Substitutions in an antibody Fv directed at an SRPBCC family protein

The target is an SRPBCC family protein from Roseobacteraceae: MTKTSASVSFATHIDAPLDAVRAAVHDPAWSNWIPFLKSDTCHGDTAGSARVCVMAHPDPQLDGYELRETIVENDRDTGRFGYAIKNPPFPVENLGGVVTTEQTDNGVLAIWTAHFDADPAVLEEIRPMMVQSYHAAFQGLESHANKA

The starting Fv has a heavy chain (HC) and a light chain (LC), each numbered sequentially: VH: DVQLQESGPSLVKPSQTLSLTCSVTGDSILLYYRSWIRKFPGNRLEYMGYVASEDSTEYNPSLKSRISITRDTSKNQYYLDLNSVTTEDTATYYCANKAGLYWGQGTLVTVSA VL: DIVLTQSPATLSVTPGNSVSLSCRASQSVESSVHWYQQKSHESPRLLIKYGSRRVSGIPSRFRGRGRGTRFRLSINSVETEDFGMYFCQQSFEDPPTFGGGTKLEIK

Co-folded model of the target and the binder:
């Protein structure tokens, strides 16, 4: 057995009002603020609802890839949004993630954590790509939340 | 530029093992699923299977007892072995990425006594 | 396995006319159908992914539509370079499967 449990996290403080940040995060249409999503189709906004996200990526093998997701949790009061991906584009299993937001003295603390099972070599290759993606997403979130 | 190229014998005798190599340049085979697909006379395509790691393979059930797809990431190559071939295995064999964006040029393998 | 049924098997057309090719799945595949063109002595070429998403560099005369079990590929104003085989393929469930193909030929 070569796959082991792994997680990847990225955290940053977002300089924007909590309510605006949470309005964006808890609306499943994340293509509104994530620069690496071309579009999404959401079939509800509660646990069990389906979401399809279309990637935008410089690698043609990932560009236009349709991520089929299930919303696992969407709790604006606690600032938690969780999802699971049925068809990951990499050889990983049980891929999902959670985004949390919390007001602090330094702004809104946003944390994106992905969890999955992967071969260690695969993990080491995708970890920096995932961190860079989450960093870019939270930059888009900050920009989006300040225009609202 | 991503390029895929099949290599191997063009003629195999019945009951032997058909062995092909896909050499990939311009892309690492570590992250993406790598496939073998064949086209029979009469233009029927069959997805034979794919590999991403030793534990991440999927084979067409019709071939599962005879097929093995493996890889060597240090050479950036992946391989098809099809055991116990018959004349019904005569086809053009393609390597491709699973997304279907990049294909090799194909190699005709004839199974004949 | 998910069976994809393409029709018609052969479609004869004069260049300049428009055509529509059909692909039906034995069960819902949501949007996970992809269309390939294969000309004589060439490798398959991906035209449309996920039912309707044209691959970069594919001419706008190629249009895909459909969801669930019914999919179509349209070619508006067929050009002489368009003749060849067309295949649909599903990626909803492993193993991926192909349709039997439609031959587009000059009338």
């Amino acid at each position: 057995m070569t796959k082991t449990s792994a997680s990847v996290s990225f955290a940053t403080h977002i300089d924007a009002p909590l309510d605006a940040v949470r309005a964006a995060v808890h609306d499943p249409a994340w293509s509104n603020w994530i620069p690496f999503l071309k579009s999404d189709t959401c079939h509800g906004d509660t646990a069990g609802s389906a979401r399809v996200c279309v990637m935008a990526h410089p690698d043609p093998q990932l560009d236009g890839y349709e991520l089929r997701e299930t919303i696992v949790e969407n709790d604006r009061d606690t600032g938690r949004f969780g999802y699971a991906i049925k068809n990951p584009p990499f050889p990983v299993e049980n891929l999902g993630g959670v985004v949390t937001t919390e007001q602090t003295d330094n702004g809104v603390l946003a944390i994106w954590t992905a969890h999955f099972d992967a071969d260690p070599a695969v993990l080491e290759e995708i970890r920096p790509m995932m961190v860079q993606s989450y960093h870019a997403a939270f930059q888009g979130l900050e920009s989006h939340a300040n225009k609202a | 530029d991503v390029q895929l190229q099949e290599s191997g014998p063009s003629l195999v005798k019945p009951s032997q093992t058909l062995s092909l190599t896909c050499s990939v340049t311009g892309d690492s085979i570590l992250l993406y699923y790598r496939s073998w697909i064949r086209k029979f006379p009469g233009n029927r395509l069959e997805y034979m299977g794919y590999v991403a790691s030793e534990d991440s393979t999927e084979y067409n059930p019709s071939l599962k007892s005879r097929i093995s797809i493996t890889r060597d990431t240090s050479k950036n190559q992946y391989y098809l072995d099809l055991n116990s071939v018959t004349t019904e295995d005569t086809a053009t064999y393609y390597c491709a990425n699973k997304a279907g964006l990049y294909w090799g040029q194909g190699t005709l393998v004839t199974v004949s006594a | 396995d998910i069976v994809l049924t393409q029709s018609p098997a052969t479609l004869s057309v004069t260049p300049g006319n428009s055509v529509s090719l059909s692909c039906r799945a034995s069960q819902s595949v949501e949007s996970s159908v992809h269309w390939y063109q294969q000309k004589s002595h060439e490798s398959p070429r991906l035209l449309i992914k996920y039912g309707s998403r044209r691959v970069s560099g594919i001419p706008s005369r190629f249009r895909g539509r459909g969801r669930g079990t019914r999919f179509r590929l349209s070619i508006n104003s067929v050009e002489t370079e368009d003749f060849g085989m067309y295949f649909c393929q599903q990626s909803f469930e492993d193993p991926p499967t192909f349709g039997g193909g439609t031959k587009l030929e000059i009338k």

All structures and binding effects described here are computed predictions rather than measurements.

Carrying HC p.Tyr32Glu/LC p.Ser31Gly, the modelled complex appears less stable than the starting one. HC Tyr32, in CDR-H1, hydrogen-bonds to target Asp59 and lies against target Gln61, Leu62 and Phe90, while LC Ser31, in CDR-L1, hydrogen-bonds to target Glu66. The mutant cannot be placed reliably, and either substitution could be responsible.

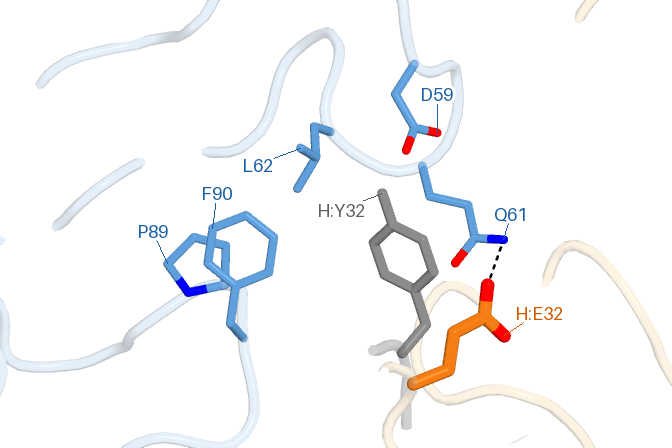
HC p.Tyr32Glu, with the old side chain gray, the new one orange, and target Asp59, Gln61, Leu62 and Phe90 blue. In every panel, a dashed line is a polar contact in that particular model; the text follows the consensus of the predictions, so the two can differ.

In the presence of HC p.Asp27Glu/LC p.Ser31Leu, predicted binding is diminished. HC Asp27, in CDR-H1, originally hydrogen-bonds to target Gln61, and leucine lacks the hydroxyl that LC Ser31 offers target Glu66. The mutant's orientation is uncertain, so the cause remains open.

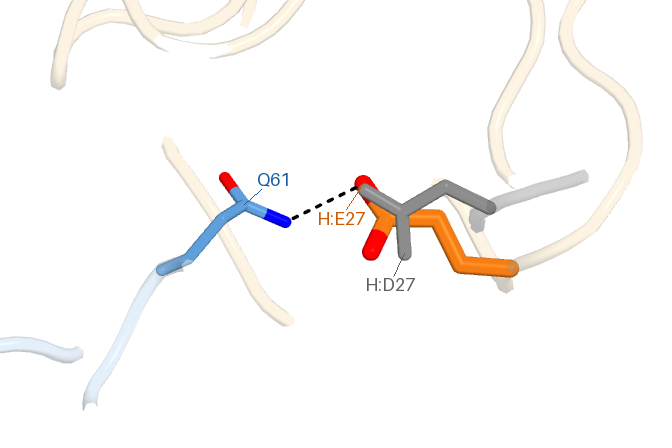
HC p.Asp27Glu beside target Gln61.

Against the starting Fv, HC p.Leu101Val is predicted to yield a better binder. Both side chains rest against target Pro60 from CDR-H3. The shorter, branched valine may fit more comfortably, although the contacts do not explain the gain. This mutant becomes the working design.

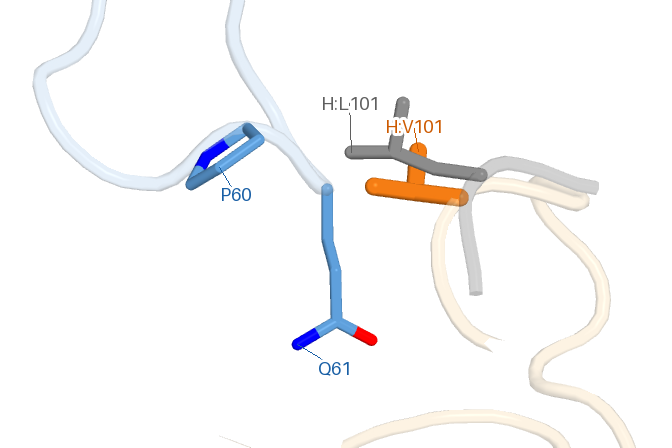
HC p.Leu101Val beside target Pro60 and Gln61.

HC p.Ala52Lys/p.Asp55Glu is expected to favor complex formation. In CDR-H2, HC Lys52 only grazes target Pro91, which the alanine contacts more fully, and HC Glu55 adds a faint contact with target Thr2 to that with Met1. HC Tyr33 gains a hydrogen bond to the backbone of target Phe90, suggesting an indirect benefit. Both substitutions are retained.

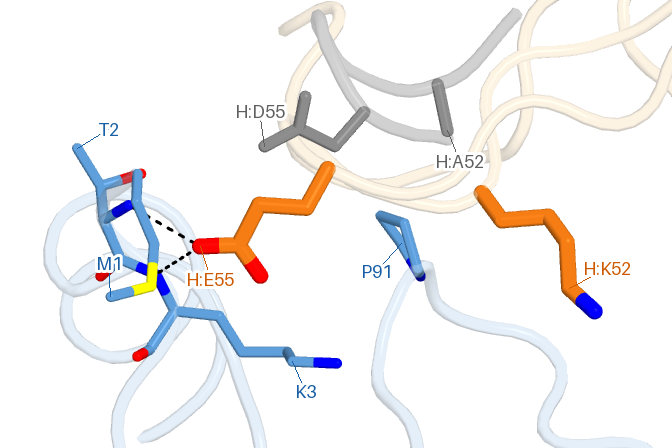
HC p.Ala52Lys/p.Asp55Glu with target Met1, Thr2, Lys3 and Pro91.

Carrying HC p.Tyr32Leu/LC p.Tyr50Val, the modelled complex appears far less stable than that of the working design. LC Tyr50, in CDR-L2, normally lies along target Tyr65 and Glu66. No dependable arrangement emerges for the mutant, which plausibly suffers from losing two aromatic rings and the hydroxyl available to target Asp59.

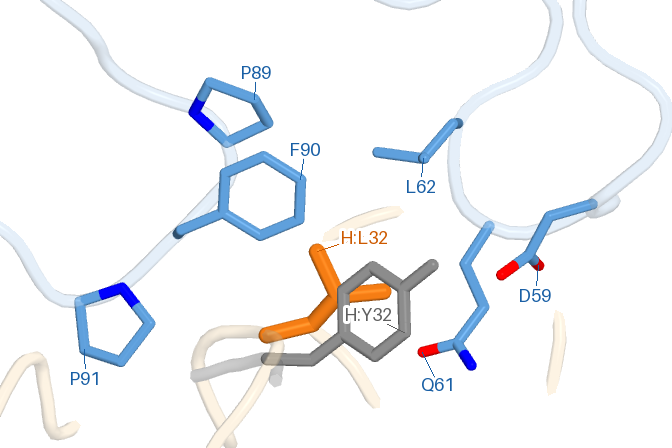
HC p.Tyr32Leu with target Asp59, Gln61, Leu62 and Phe90.

In the presence of HC p.Glu54Ala, predicted binding is enhanced. This CDR-H2 position hydrogen-bonds to target Asp119 through its backbone, but glutamate also brings a like charge close to that aspartate. Alanine preserves the bond and presumably relieves the repulsion, and it joins the working design.

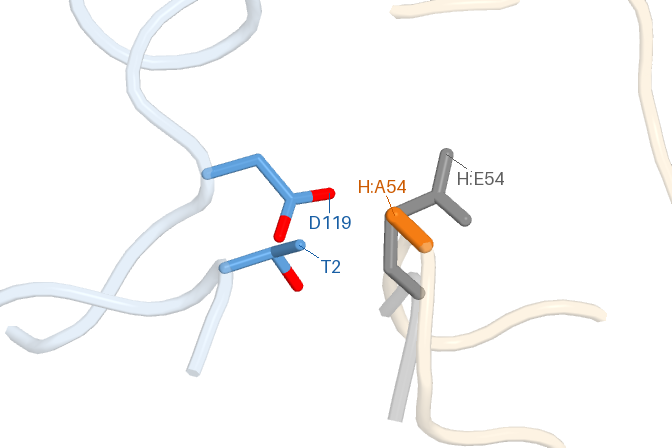
HC p.Glu54Ala near target Thr2 and Asp119.

Against the working design, HC p.Ser28Phe is predicted to yield a much poorer binder. The CDR-H1 serine brushes target Glu125, whereas phenylalanine finds no lasting partner. HC Leu30, Tyr33 and Glu55 also lose contact with target Val122, Pro89 and Thr2, respectively, suggesting that the bulky ring disturbs the wider fit.

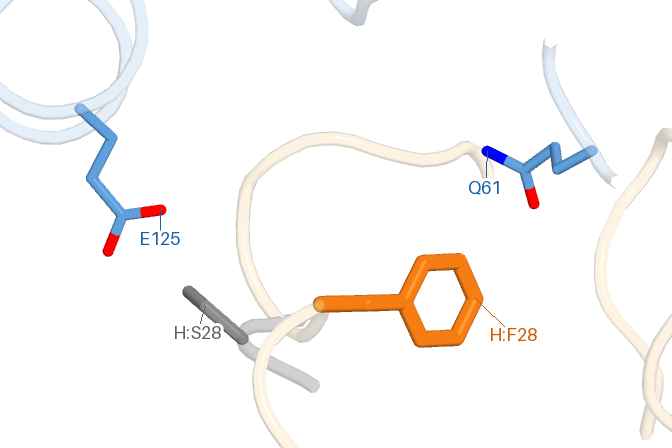
HC p.Ser28Phe with target Gln61 and Glu125.

HC p.Leu30Phe/p.Leu31Ile is expected to disfavor complex formation strongly. In CDR-H1, HC Leu30 sits against the target's helical Ala121, Val122 and Glu125, and phenylalanine keeps only Ala121 and Val122. HC Ile31 retains target Glu125 and adds Phe90. Both positions stay hydrophobic, so altered shape is the likelier cause.

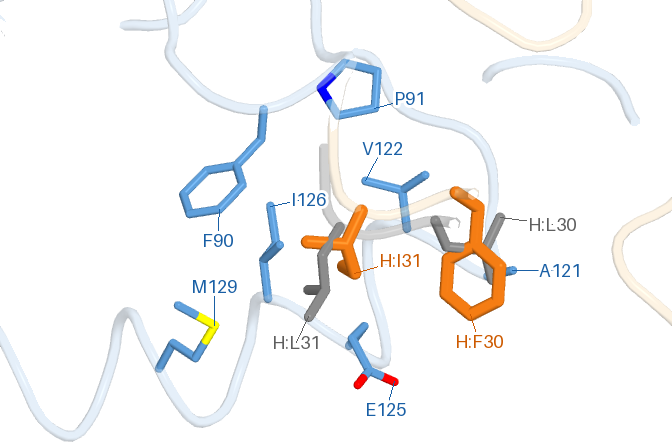
HC p.Leu30Phe/p.Leu31Ile with target Phe90, Ala121, Val122 and Glu125.

Carrying HC p.Glu55Ser, the modelled complex appears about as stable as that of the working design. Contact with target Thr2 gives way to glancing contacts with Met1 and Lys3, implying that the target's N-terminus asks little of this side chain. The working design keeps glutamate.

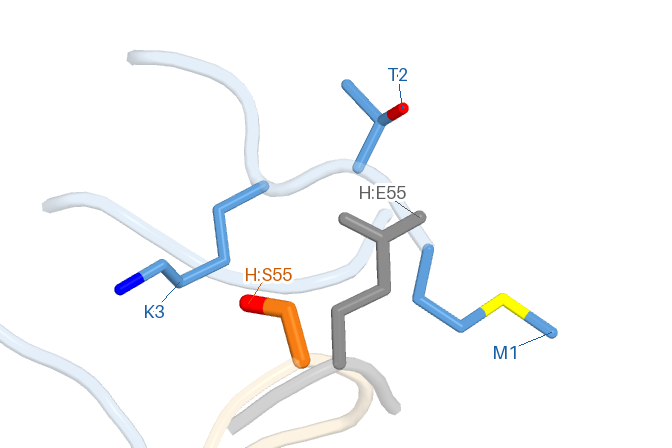
HC p.Glu55Ser beside target Met1, Thr2 and Lys3.

In the presence of HC p.Leu30His/p.Leu31Ile, predicted binding is diminished. Both positions keep their helix contacts, and HC His30 and Ser28 gain hydrogen bonds to target Glu125. The contacts alone do not explain the decline, though partly burying a polar ring may cost more than these bonds return.

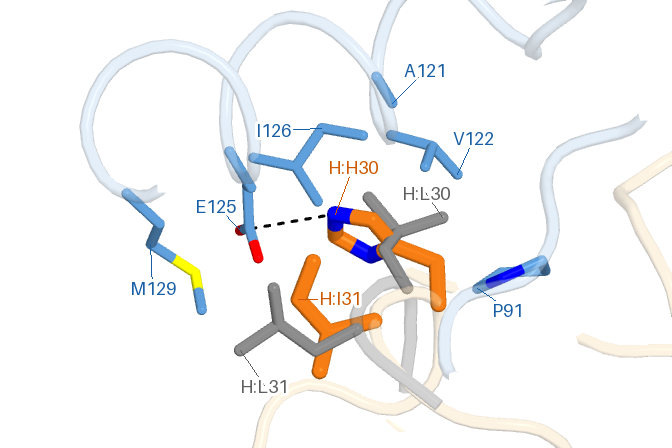
HC p.Leu30His/p.Leu31Ile with target Ala121, Val122 and Glu125.

Against the working design, HC p.Leu30Thr is predicted to yield a poorer binder. Threonine trades the leucine's fit against target Ala121, Val122 and Glu125 for a hydrogen bond to Glu125. HC Ser28 also bonds to that glutamate, while HC Leu31 shifts from it to target Phe90. Together with the phenylalanine and histidine mutants, this suggests that leucine's nonpolar shape is worth more here than added hydrogen bonds.

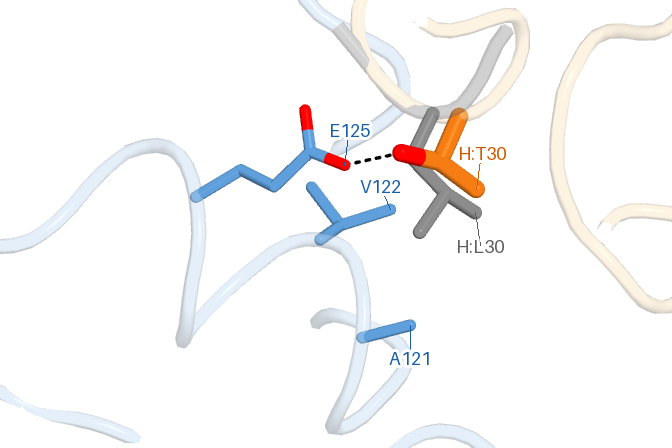
HC p.Leu30Thr beside target Ala121, Val122 and Glu125.

HC p.Tyr33Glu is expected to disfavor complex formation. This CDR-H1 tyrosine covers target Pro89, Phe90 and Pro91 and hydrogen-bonds to the backbone of Pro88 and Phe90, whereas glutamate retains only Pro91. New bonds from HC Ser53 and Ser56 to target Glu93, and contact between HC Ala54 and target Asp119, apparently cannot replace an aromatic ring on this proline-rich loop.

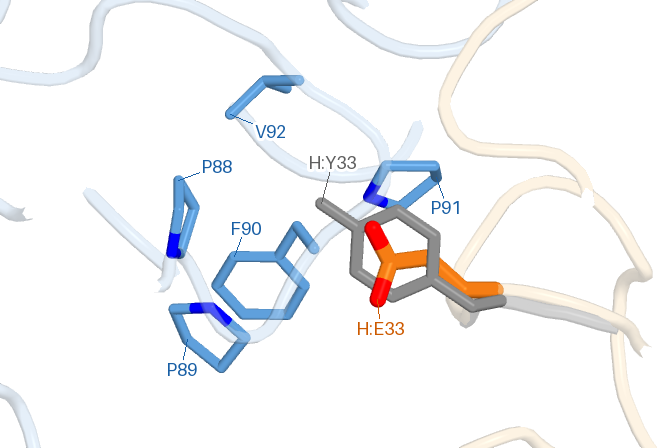
HC p.Tyr33Glu with target Pro88, Pro89, Phe90 and Pro91.

Carrying LC p.Tyr50Arg, the modelled complex appears far less stable than that of the working design. Arginine might in principle pair with target Glu66, yet the mutant has no well-defined placement. The flat tyrosine ring probably suits target Tyr65 and Glu66 better than a flexible, charged chain does.

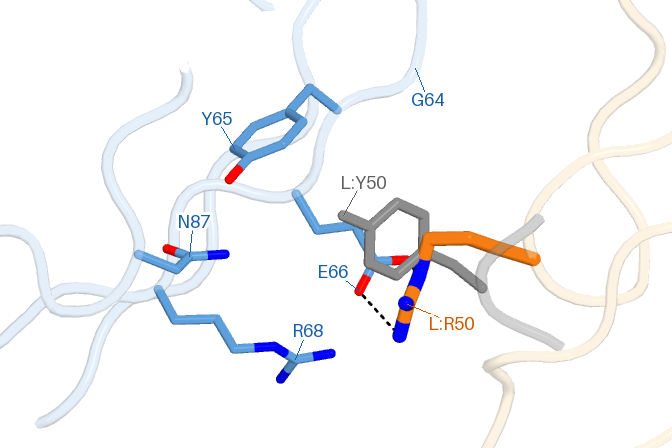
LC p.Tyr50Arg near target Tyr65, Glu66 and Arg68.

In the presence of HC p.Asn97Thr/LC p.Tyr50Arg, predicted binding is greatly diminished. Besides the LC tyrosine, this mutant removes the CDR-H3 amide that hydrogen-bonds to target Gln61. Its new contacts cannot be assigned, and because the arginine is very unfavorable alone, the threonine's effect is unknown.

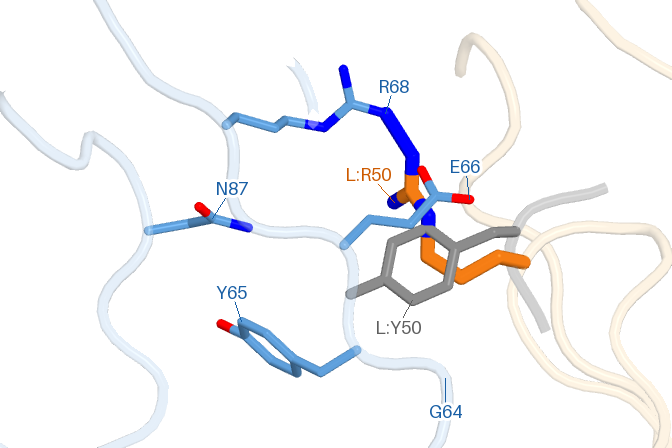
LC p.Tyr50Arg in the double mutant, with target Tyr65, Glu66 and Arg68.

Against the working design, LC p.Lys49Trp is predicted to yield a much poorer binder. This framework lysine hydrogen-bonds to the backbone of target Pro60 and Asp63. A rigid indole probably cannot reach those carbonyls as a slender lysine does, although the mutant's geometry is unresolved.

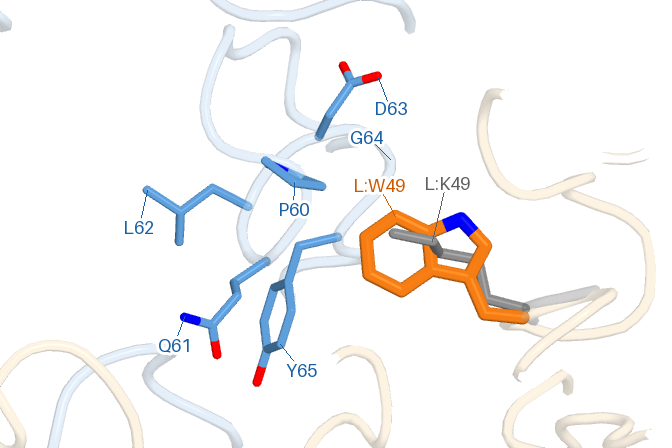
LC p.Lys49Trp laid onto the working design's pose, with target Pro60 and Asp63.

LC p.Ser32Asp is expected to disfavor complex formation. The CDR-L1 serine only skims target Arg68. Aspartate forms a salt bridge with that arginine, and LC Ser31 gains a hydrogen bond to it, but the new charge lies near target Glu66. Contacts of LC Phe92 with target Arg68 and of HC Tyr33 with target Pro89 also disappear, so repulsion and lost packing seem to outweigh the bridge.

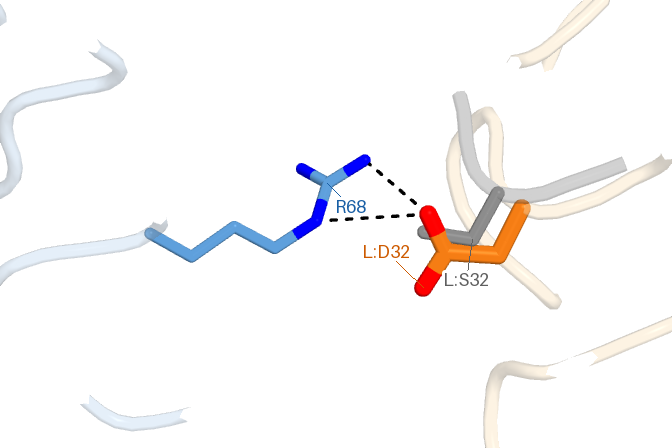
LC p.Ser32Asp beside target Arg68.

Carrying HC p.Leu31Arg/p.Ala99Pro, the modelled complex appears more stable than that of the working design. HC Arg31 keeps the leucine's contact with target Glu125, adds a salt bridge to it and reaches target Met129. In CDR-H3, where alanine rests against target Gln61, HC Pro99 makes a backbone hydrogen bond to that residue and meets target Tyr65. HC Tyr32 settles against target Asp59, while HC Tyr102 leaves target Gln61 and LC Lys49 loses its bond to target Pro60. Both substitutions are retained, their contributions unseparated.

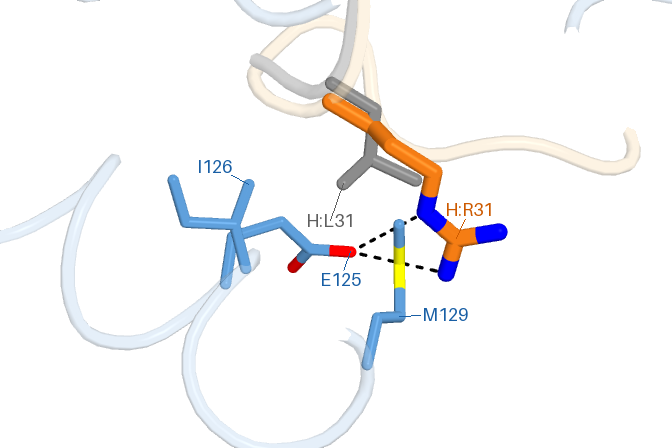
HC p.Leu31Arg with target Glu125, Ile126 and Met129.

The best design overall carries HC p.Leu31Arg/p.Ala52Lys/p.Glu54Ala/p.Asp55Glu/p.Ala99Pro/p.Leu101Val with an unchanged LC. Its interface is modelled with confidence, and it is predicted to bind far better than the starting Fv.

Its sequence is: VH: DVQLQESGPSLVKPSQTLSLTCSVTGDSILRYYRSWIRKFPGNRLEYMGYVKSAESTEYNPSLKSRISITRDTSKNQYYLDLNSVTTEDTATYYCANKPGVYWGQGTLVTVSA VL: DIVLTQSPATLSVTPGNSVSLSCRASQSVESSVHWYQQKSHESPRLLIKYGSRRVSGIPSRFRGRGRGTRFRLSINSVETEDFGMYFCQQSFEDPPTFGGGTKLEIK

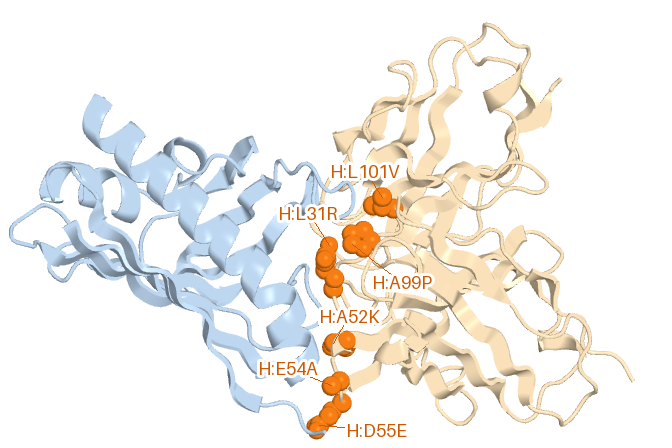
The whole final complex, with the target pale blue, the binder pale orange and side chains that differ from the start as orange spheres.

For this target, the predictions favor tyrosines at the core of the interface: HC Tyr33 on the target loop from Pro88 to Pro91, LC Tyr50 on target Tyr65 and Glu66, and probably HC Tyr32, replaced only in double mutants, between target Asp59 and Phe90. The target helix appears best served by a small residue at HC 28, leucine at HC 30 and a long cationic side chain at HC 31, the last supported only together with HC Pro99. Around target Pro60 to Asp63, the favored design combines compact HC Val101 with hydrogen bonds from HC Asn97, the HC Pro99 backbone and LC Lys49.

It also matches target acids with bases, pairing Glu125 with HC Arg31, Asp119 with HC Arg71 and Glu66 with LC Arg53. The predictions disfavor acidic side chains near target Asp119 or Glu66, bulky rings at HC 28 or LC 49, and new polar bonds gained at the expense of existing packing.